Student: The target is ribosomal silencing factor RsfS from bacteria: MSEDFDHRVTLFLRAVTAKKAQDVVALDVRGLTSIADCFILCHGTSSRQVSAIADHVERELRKRRIRPLSVEGASEGQWVLLDYGDVVVHVFFESTRRLYDLEGLWSDAPRLPLPAARRTRAPSRRRSAAPVEPLDGQ

The starting nanobody, numbered sequentially, is: QVQLVETGGGLVQPGGSLKLSCAASGSTFGIFAMGWYRQAPGKQRELVATMVNDRPYISEDSVKGRFTISRDNAKNTVYLQMNSLKPEDTAVYYCNAPDARLGLKQYWGQGTQVTVSS

Predicted starting complex, target first:
């Protein structure tokens, strides 16, 4: 159950973060509403970028045969809502995000971790702590 | 599942006043903002004023000081008081309510015509 939820959300977050979406936040709304399990919020710095982010998310998810139930706001590029049922993706123009402040509205929702960037797997982290060399000072 | 009904539009002379009302009914629990957009012929729909929770917002200098938004929470109703009306205020005024708690649908009324003419 939680692994299926985490897996599902990760697919969406990877699609959102691949196209320069700003300030990505994922909210776990299970238990707070019956409409969805997760809201993902992000913004672009122009209406063109908002539309580009939304188009990219939709195309990436279509590759996995995941299609939205509805898409709203695409023509204005101010607030695009991609409704996938259990996950709803909100792509805002920056000033519109601040005006409506959905994060404040859903402040009781736990925030989900974003997918780790590949850089966190740097192998040098394991460079030896070198405590294992037995000193033979004896 | 949410209906928005606008009233108060009409024909008015320049310098006159109108008060628009928008009443929300149905499953209004998730409504956190209600406000007004307008669309003049051949123009894009533009935000005029909205009440986000208890915080009023007026969108443009051209209406600043002339328009005031208020809300009656007990009636789920917002009002747009429009004073010193000008011909350029002529438009269809639409009530809008985004609902983030129900999966974020945007609800729109059917609009009310405001005409400012001699």
């Amino acid at each position: 159950m939680s692994e299926d939820f985490d897996h599902r959300v990760t697919l969406f977050l990877r699609a959102v973060t691949a196209k320069k979406a700003q300030d990505v936040v994922a909210l776990d709304v299970r238990g707070l509403t019956s409409i969805a399990d997760c809201f993902i919020l992000c913004h672009g710095t122009s209406s063109r970028q908002v539309s580009a982010i939304a188009d990219h998310v939709e195309r990436e998810l279509r590759k996995r045969r995941i299609r939205p139930l509805s898409v709203e706001g695409a023509s204005e590029g101010q607030w695009v809502l991609l409704d996938y049922g259990d996950v709803v993706v909100h792509v805002f123009f920056e000033s519109t995000r601040r005006l409506y402040d959905l994060e404040g509205l859903w402040s009781d929702a736990p925030r989900l971790p974003l997918p780790a960037a590949r850089r966190t797997r740097a192998p040098s982290r394991r460079r030896s702590a070198a405590p294992v060399e037995p000193l033979d000072g004896q | 599942q949410v209906q928005l009904v606008e009233t108060g539009g009409g024909l008015v002379q320049p310098g006159g006043s109108l008060k628009l009302s928008c009443a929300a009914s149905g499953s209004t629990f998730g409504i956190f903002a209600m406000g007004w957009y307008r669309q003049a012929p051949g123009k894009q729909r533009e935000l005029v004023a909205t009440m986000v929770n208890d915080r009023p917002y007026i969108s443009e200098d051209s209406v600043k000081g002339r328009f005031t938004i208020s809300r009656d929470n007990a009636k789920n109703t917002v009002y747009l008081q429009m004073n010193s009306l000008k011909p350029e205020d002529t438009a269809v005024y639409y009530c809008n309510a985004p609902d983030a708690r129900l999966g974020l649908k945007q609800y729109w009324g059917q609009g009310t015509q405001v005409t400012v003419s001699s």

Tutor: Every structure and binding outcome here is a computed prediction, not a measurement.

Student: What happens to affinity when R101W+L104F is introduced into the binder?

Tutor: Predicted affinity holds steady. In CDR3, W101 only grazes the target around I35, much as arginine does. F104 trades leucine's packing against target L81 and H90 for a broader patch: F39, W79, H90, L102, L105 and W106. That extra hydrophobic contact brings the pair no clear gain, so the starting design remains the baseline.

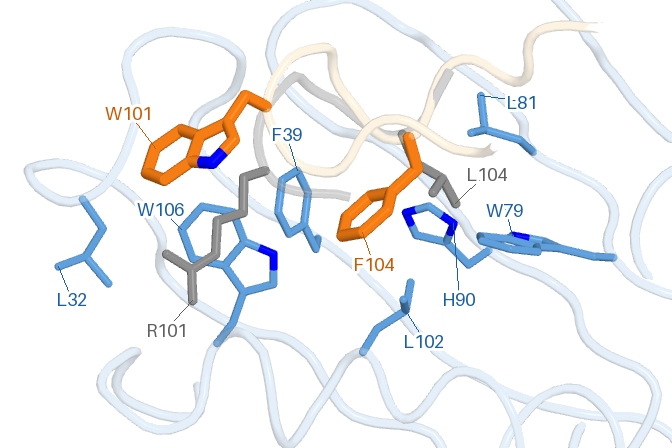
R101W+L104F near target F39, W79 and H90, with old side chains gray, new ones orange and target residues blue. These views use one predicted model apiece and draw its polar contacts as dashes; the text follows the consensus of the predictions, so the two can differ.

Student: Is A33Y+Q106K a gain-of-affinity change?

Tutor: No, it reduces predicted affinity. In the baseline, A33 of CDR1 nestles against target Y100, while Q106 of CDR3 brushes E72 and W79. The mutant has no reliable placement. Tyrosine may be too bulky beside Y100, but either substitution could be responsible.

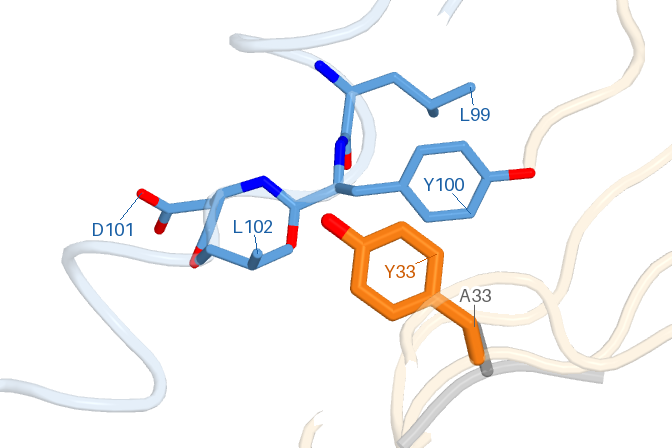
A33Y overlaid on the baseline pose, near target L99 and Y100.

Student: How is the thermodynamic favourability of binding affected by A33S+Y57W?

Tutor: It is essentially unaffected in the prediction, and the baseline stays. S33 still meets target Y100, and W57 in CDR2 covers L99 as tyrosine does. Keeping one residue small and the other aromatic apparently preserves the fit.

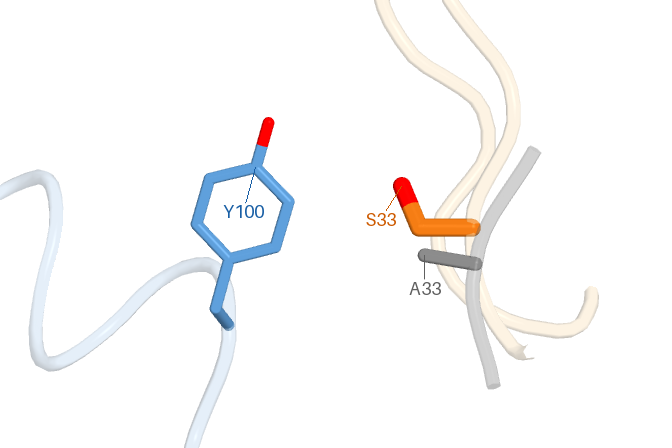
A33S beside target Y100.

Student: What does A100E+L104G do to affinity?

Tutor: Predicted affinity rises, making this the baseline. Where CDR3's A100 only skims the target, E100 rests against L105. G104 gives up leucine's packing on target L81 and H90, but the backbone of neighbouring G103 gains a hydrogen bond to H90. Glycine may let the loop settle differently, though neither substitution is tested alone.

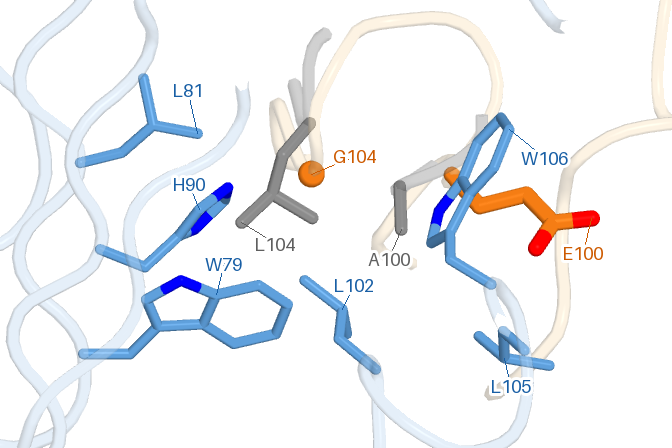
A100E+L104G near target L81, H90 and L105.

Student: Does P98R+L102N improve affinity?

Tutor: Yes, predicted affinity improves, and both CDR3 substitutions join the baseline. R98 keeps proline's contact with target W79 but loses that with Y100. N102 grazes I35, as leucine does in the previous baseline. These contacts don't explain the gain, although arginine generally suits aromatic faces and acidic neighbours such as target E72.

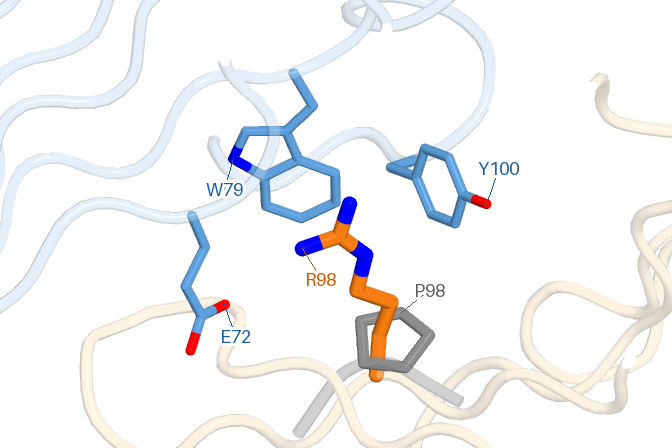
P98R near target E72, W79 and Y100.

Student: How does binding respond to R55Q+R98I?

Tutor: Its computed favourability drops sharply, with no dependable pose. The baseline's R55, in CDR2, hydrogen-bonds to the backbone of target L99, and R98 lies against W79. Both positive charges disappear, and branched isoleucine may be a poor replacement on the tryptophan ring.

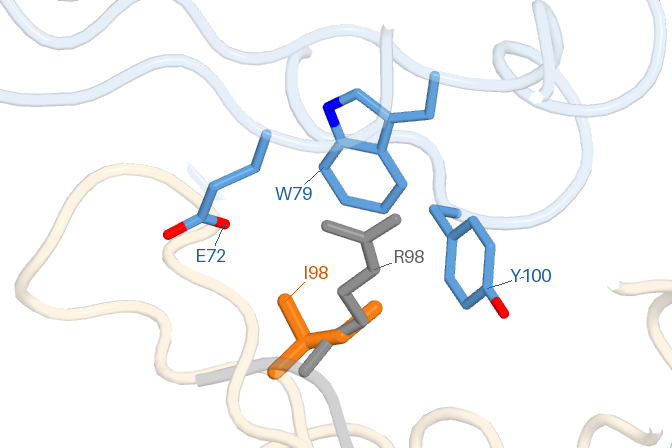
R98I near target E72, W79 and Y100.

Student: What happens to affinity with N102G+Q106A?

Tutor: Predicted affinity falls steeply, and the binder's position becomes uncertain. Baseline N102 hardly reaches target I35, while Q106 now makes a backbone hydrogen bond with E72. Alanine could in principle keep such a bond, so altered CDR3 shape or flexibility is one possible cause.

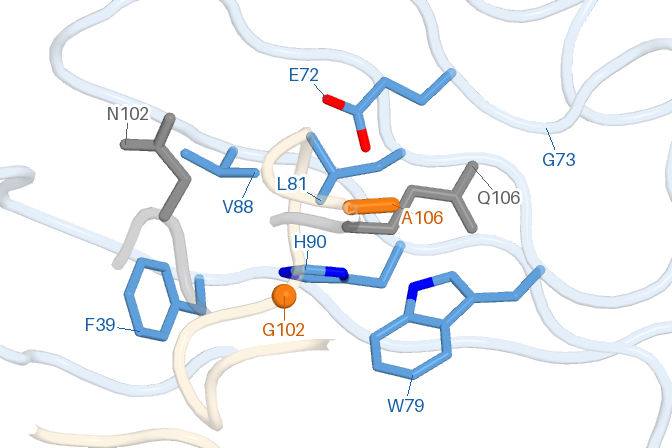
N102G+Q106A overlaid on the baseline pose, near target E72, W79 and V88.

Student: Is V52W+N102Y a gain in affinity?

Tutor: No, it greatly reduces predicted affinity and leaves no trustworthy pose. V52 in CDR2 fits against target L99 and Y100, where tryptophan may lack room. Tyrosine also adds bulk at the light contact with I35, so the blame can't be assigned.

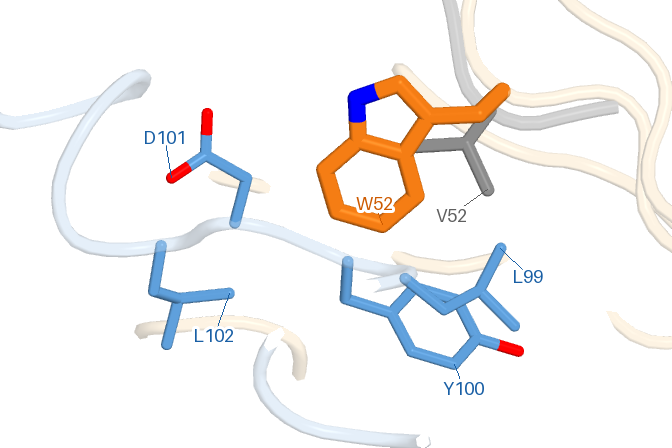
V52W overlaid on the baseline pose, near target L99 and Y100.

Student: How is the favourability of binding affected by G103W+K105V?

Tutor: It goes far down in the prediction, without a settled pose. In the baseline's CDR3, G103 skims target I35, F39 and H90, and K105 skims E72 and L81. The loop may need glycine's compactness, or lysine's charge near the glutamate.

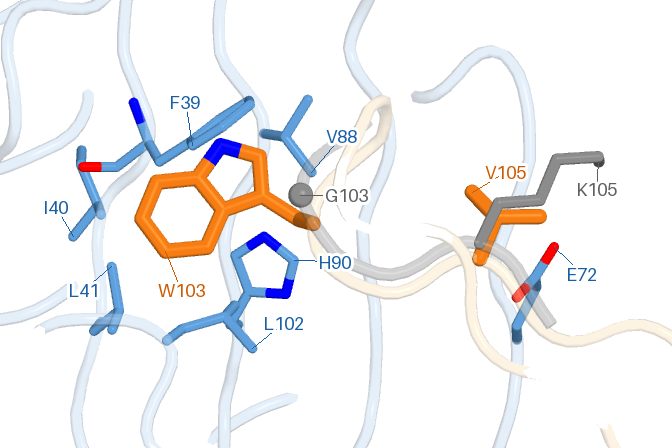
G103W+K105V overlaid on the baseline pose, near target F39, E72 and H90.

Student: What does introducing T50L+G104M do?

Tutor: Predicted affinity falls, and the binder sits differently. T50 in CDR2 contacts target L99, whereas L50 meets L105 instead. M104 presses on W79, which glycine only brushes. The added bulk may displace the binder from a better arrangement.

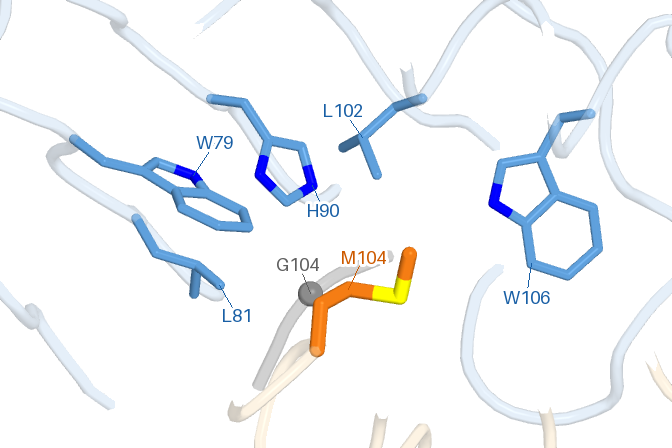
G104M near target W79, L81 and H90.

Student: Does F32Y+R98H gain affinity?

Tutor: No, predicted affinity is much lower, and the pose is unresolved. F32 in CDR1 lies against target L102 and L105, an oily patch where a hydroxyl may be unwelcome. Histidine also lacks the reach and dependable charge of R98, which rests on W79.

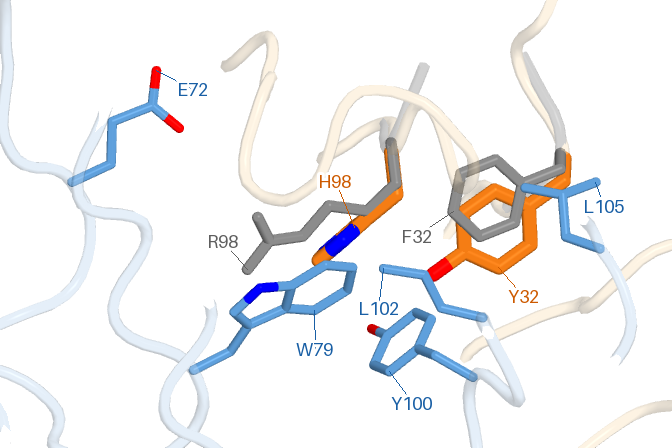
F32Y+R98H overlaid on the baseline pose, near target W79, L102 and L105.

Student: How does binding fare with F32M+Y57I?

Tutor: Its predicted favourability plunges, with no convincing placement. This removes the binder's rings from target L102 and L105, at position 32, and from L99, at position 57. Both replacements are hydrophobic, so shape probably matters too, consistent with tryptophan being tolerated at 57.

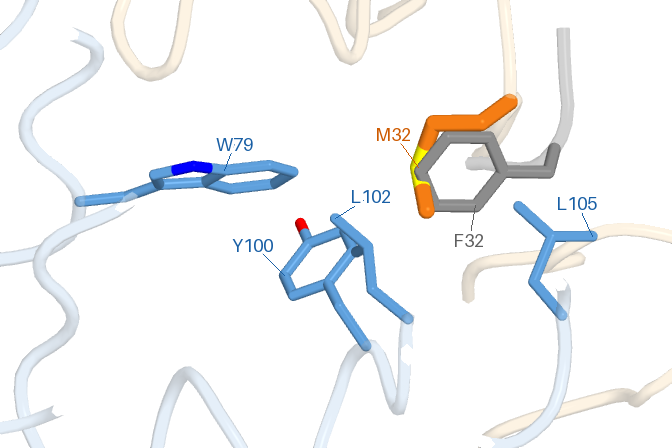
F32M near target Y100, L102 and L105.

Student: What happens to affinity with V52T+Q106F?

Tutor: Predicted affinity falls a long way, and no reliable pose emerges. Threonine has valine's shape but brings a hydroxyl to target L99 and Y100. Phenylalanine puts a large ring where binder Q106 makes its backbone bond with E72. Either could disturb the fit.

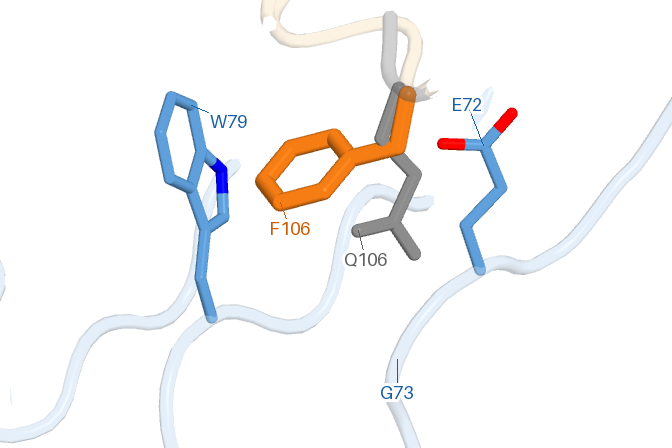
Q106F overlaid on the baseline pose, near target E72, G73 and W79.

Student: Is N102T+K105R an affinity gain?

Tutor: No, it sharply reduces predicted affinity, leaving the pose in doubt. Baseline N102 only brushes target I35, and K105 only brushes E72 and L81. The substitutions preserve polarity and charge, and these faint contacts don't explain so large a loss.

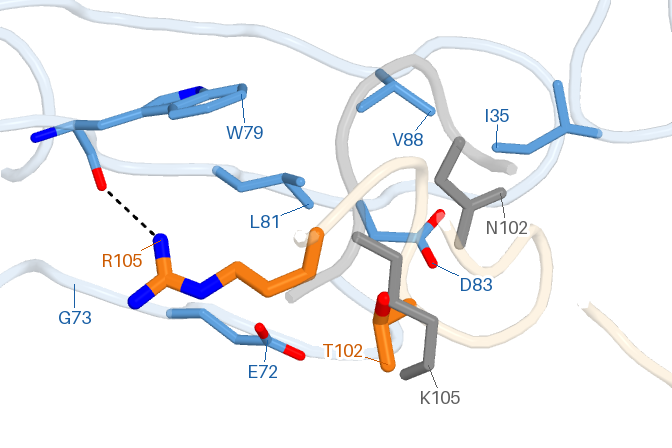
N102T+K105R near target I35, E72 and L81.

Student: How is the favourability of binding affected by R55Q+N102L?

Tutor: It goes up in the prediction, and this becomes the baseline. Q55 loses arginine's hydrogen bond to target L99 and makes no stable contact. The restored binder L102 now lies against I35, D83 and V88, with a backbone hydrogen bond to H90, while R98 gains contact with Y100. Leucine's packing plausibly drives the gain, though it isn't isolated. R55Q is tolerated here, which casts suspicion on R98I in their earlier pairing.

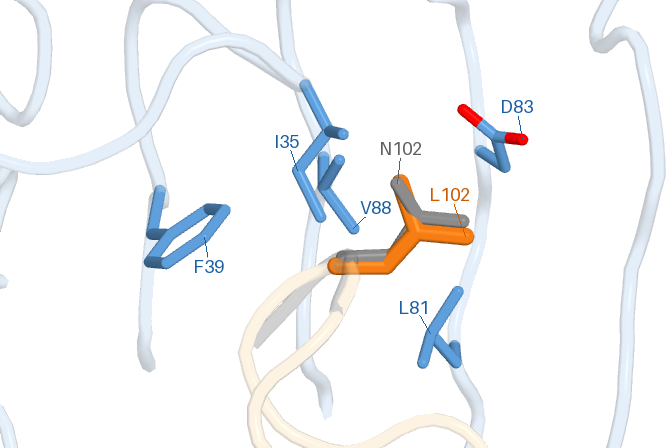
N102L near target I35, D83 and V88.

Student: Which design is best overall?

Tutor: That last mutant, carrying R55Q+P98R+A100E+L104G relative to the start. It has a confidently modelled interface and far better predicted binding: QVQLVETGGGLVQPGGSLKLSCAASGSTFGIFAMGWYRQAPGKQRELVATMVNDQPYISEDSVKGRFTISRDNAKNTVYLQMNSLKPEDTAVYYCNARDERLGGKQYWGQGTQVTVSS

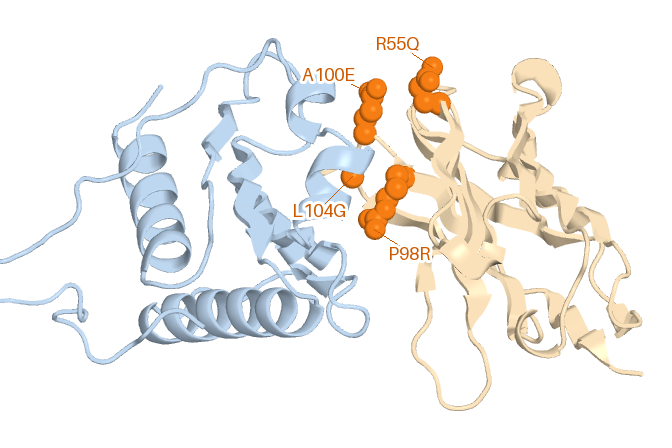
The final complex, with the target pale blue, the binder pale orange and side chains that differ from the start as orange spheres.

Student: What does this target want from a binder?

Tutor: The predictions favour close-fitting cover for its helical residues L99, Y100, L102 and L105. On the binder, that means phenylalanine at 32, a small residue at 33, compact T50 and V52, an aromatic at 57, and E100 against target L105.

At the target's strands, they favour binder R98 against W79, with R98 and K105 forming salt bridges to E72 and Q106 making a backbone bond to it. Binder R101 and L102 cover target I35, with L102 also reaching D83, V88 and H90, followed by glycines at 103 and 104. In the framework, R45 pairs with target E76, and Q44 bonds to the S75 backbone.

They disfavour bulk at binder 33, 50, 52 and 103, losing the rings at 32 and 57, and replacing R98, K105 or Q106. Because the substitutions come in pairs, each of these single-position preferences remains an inference.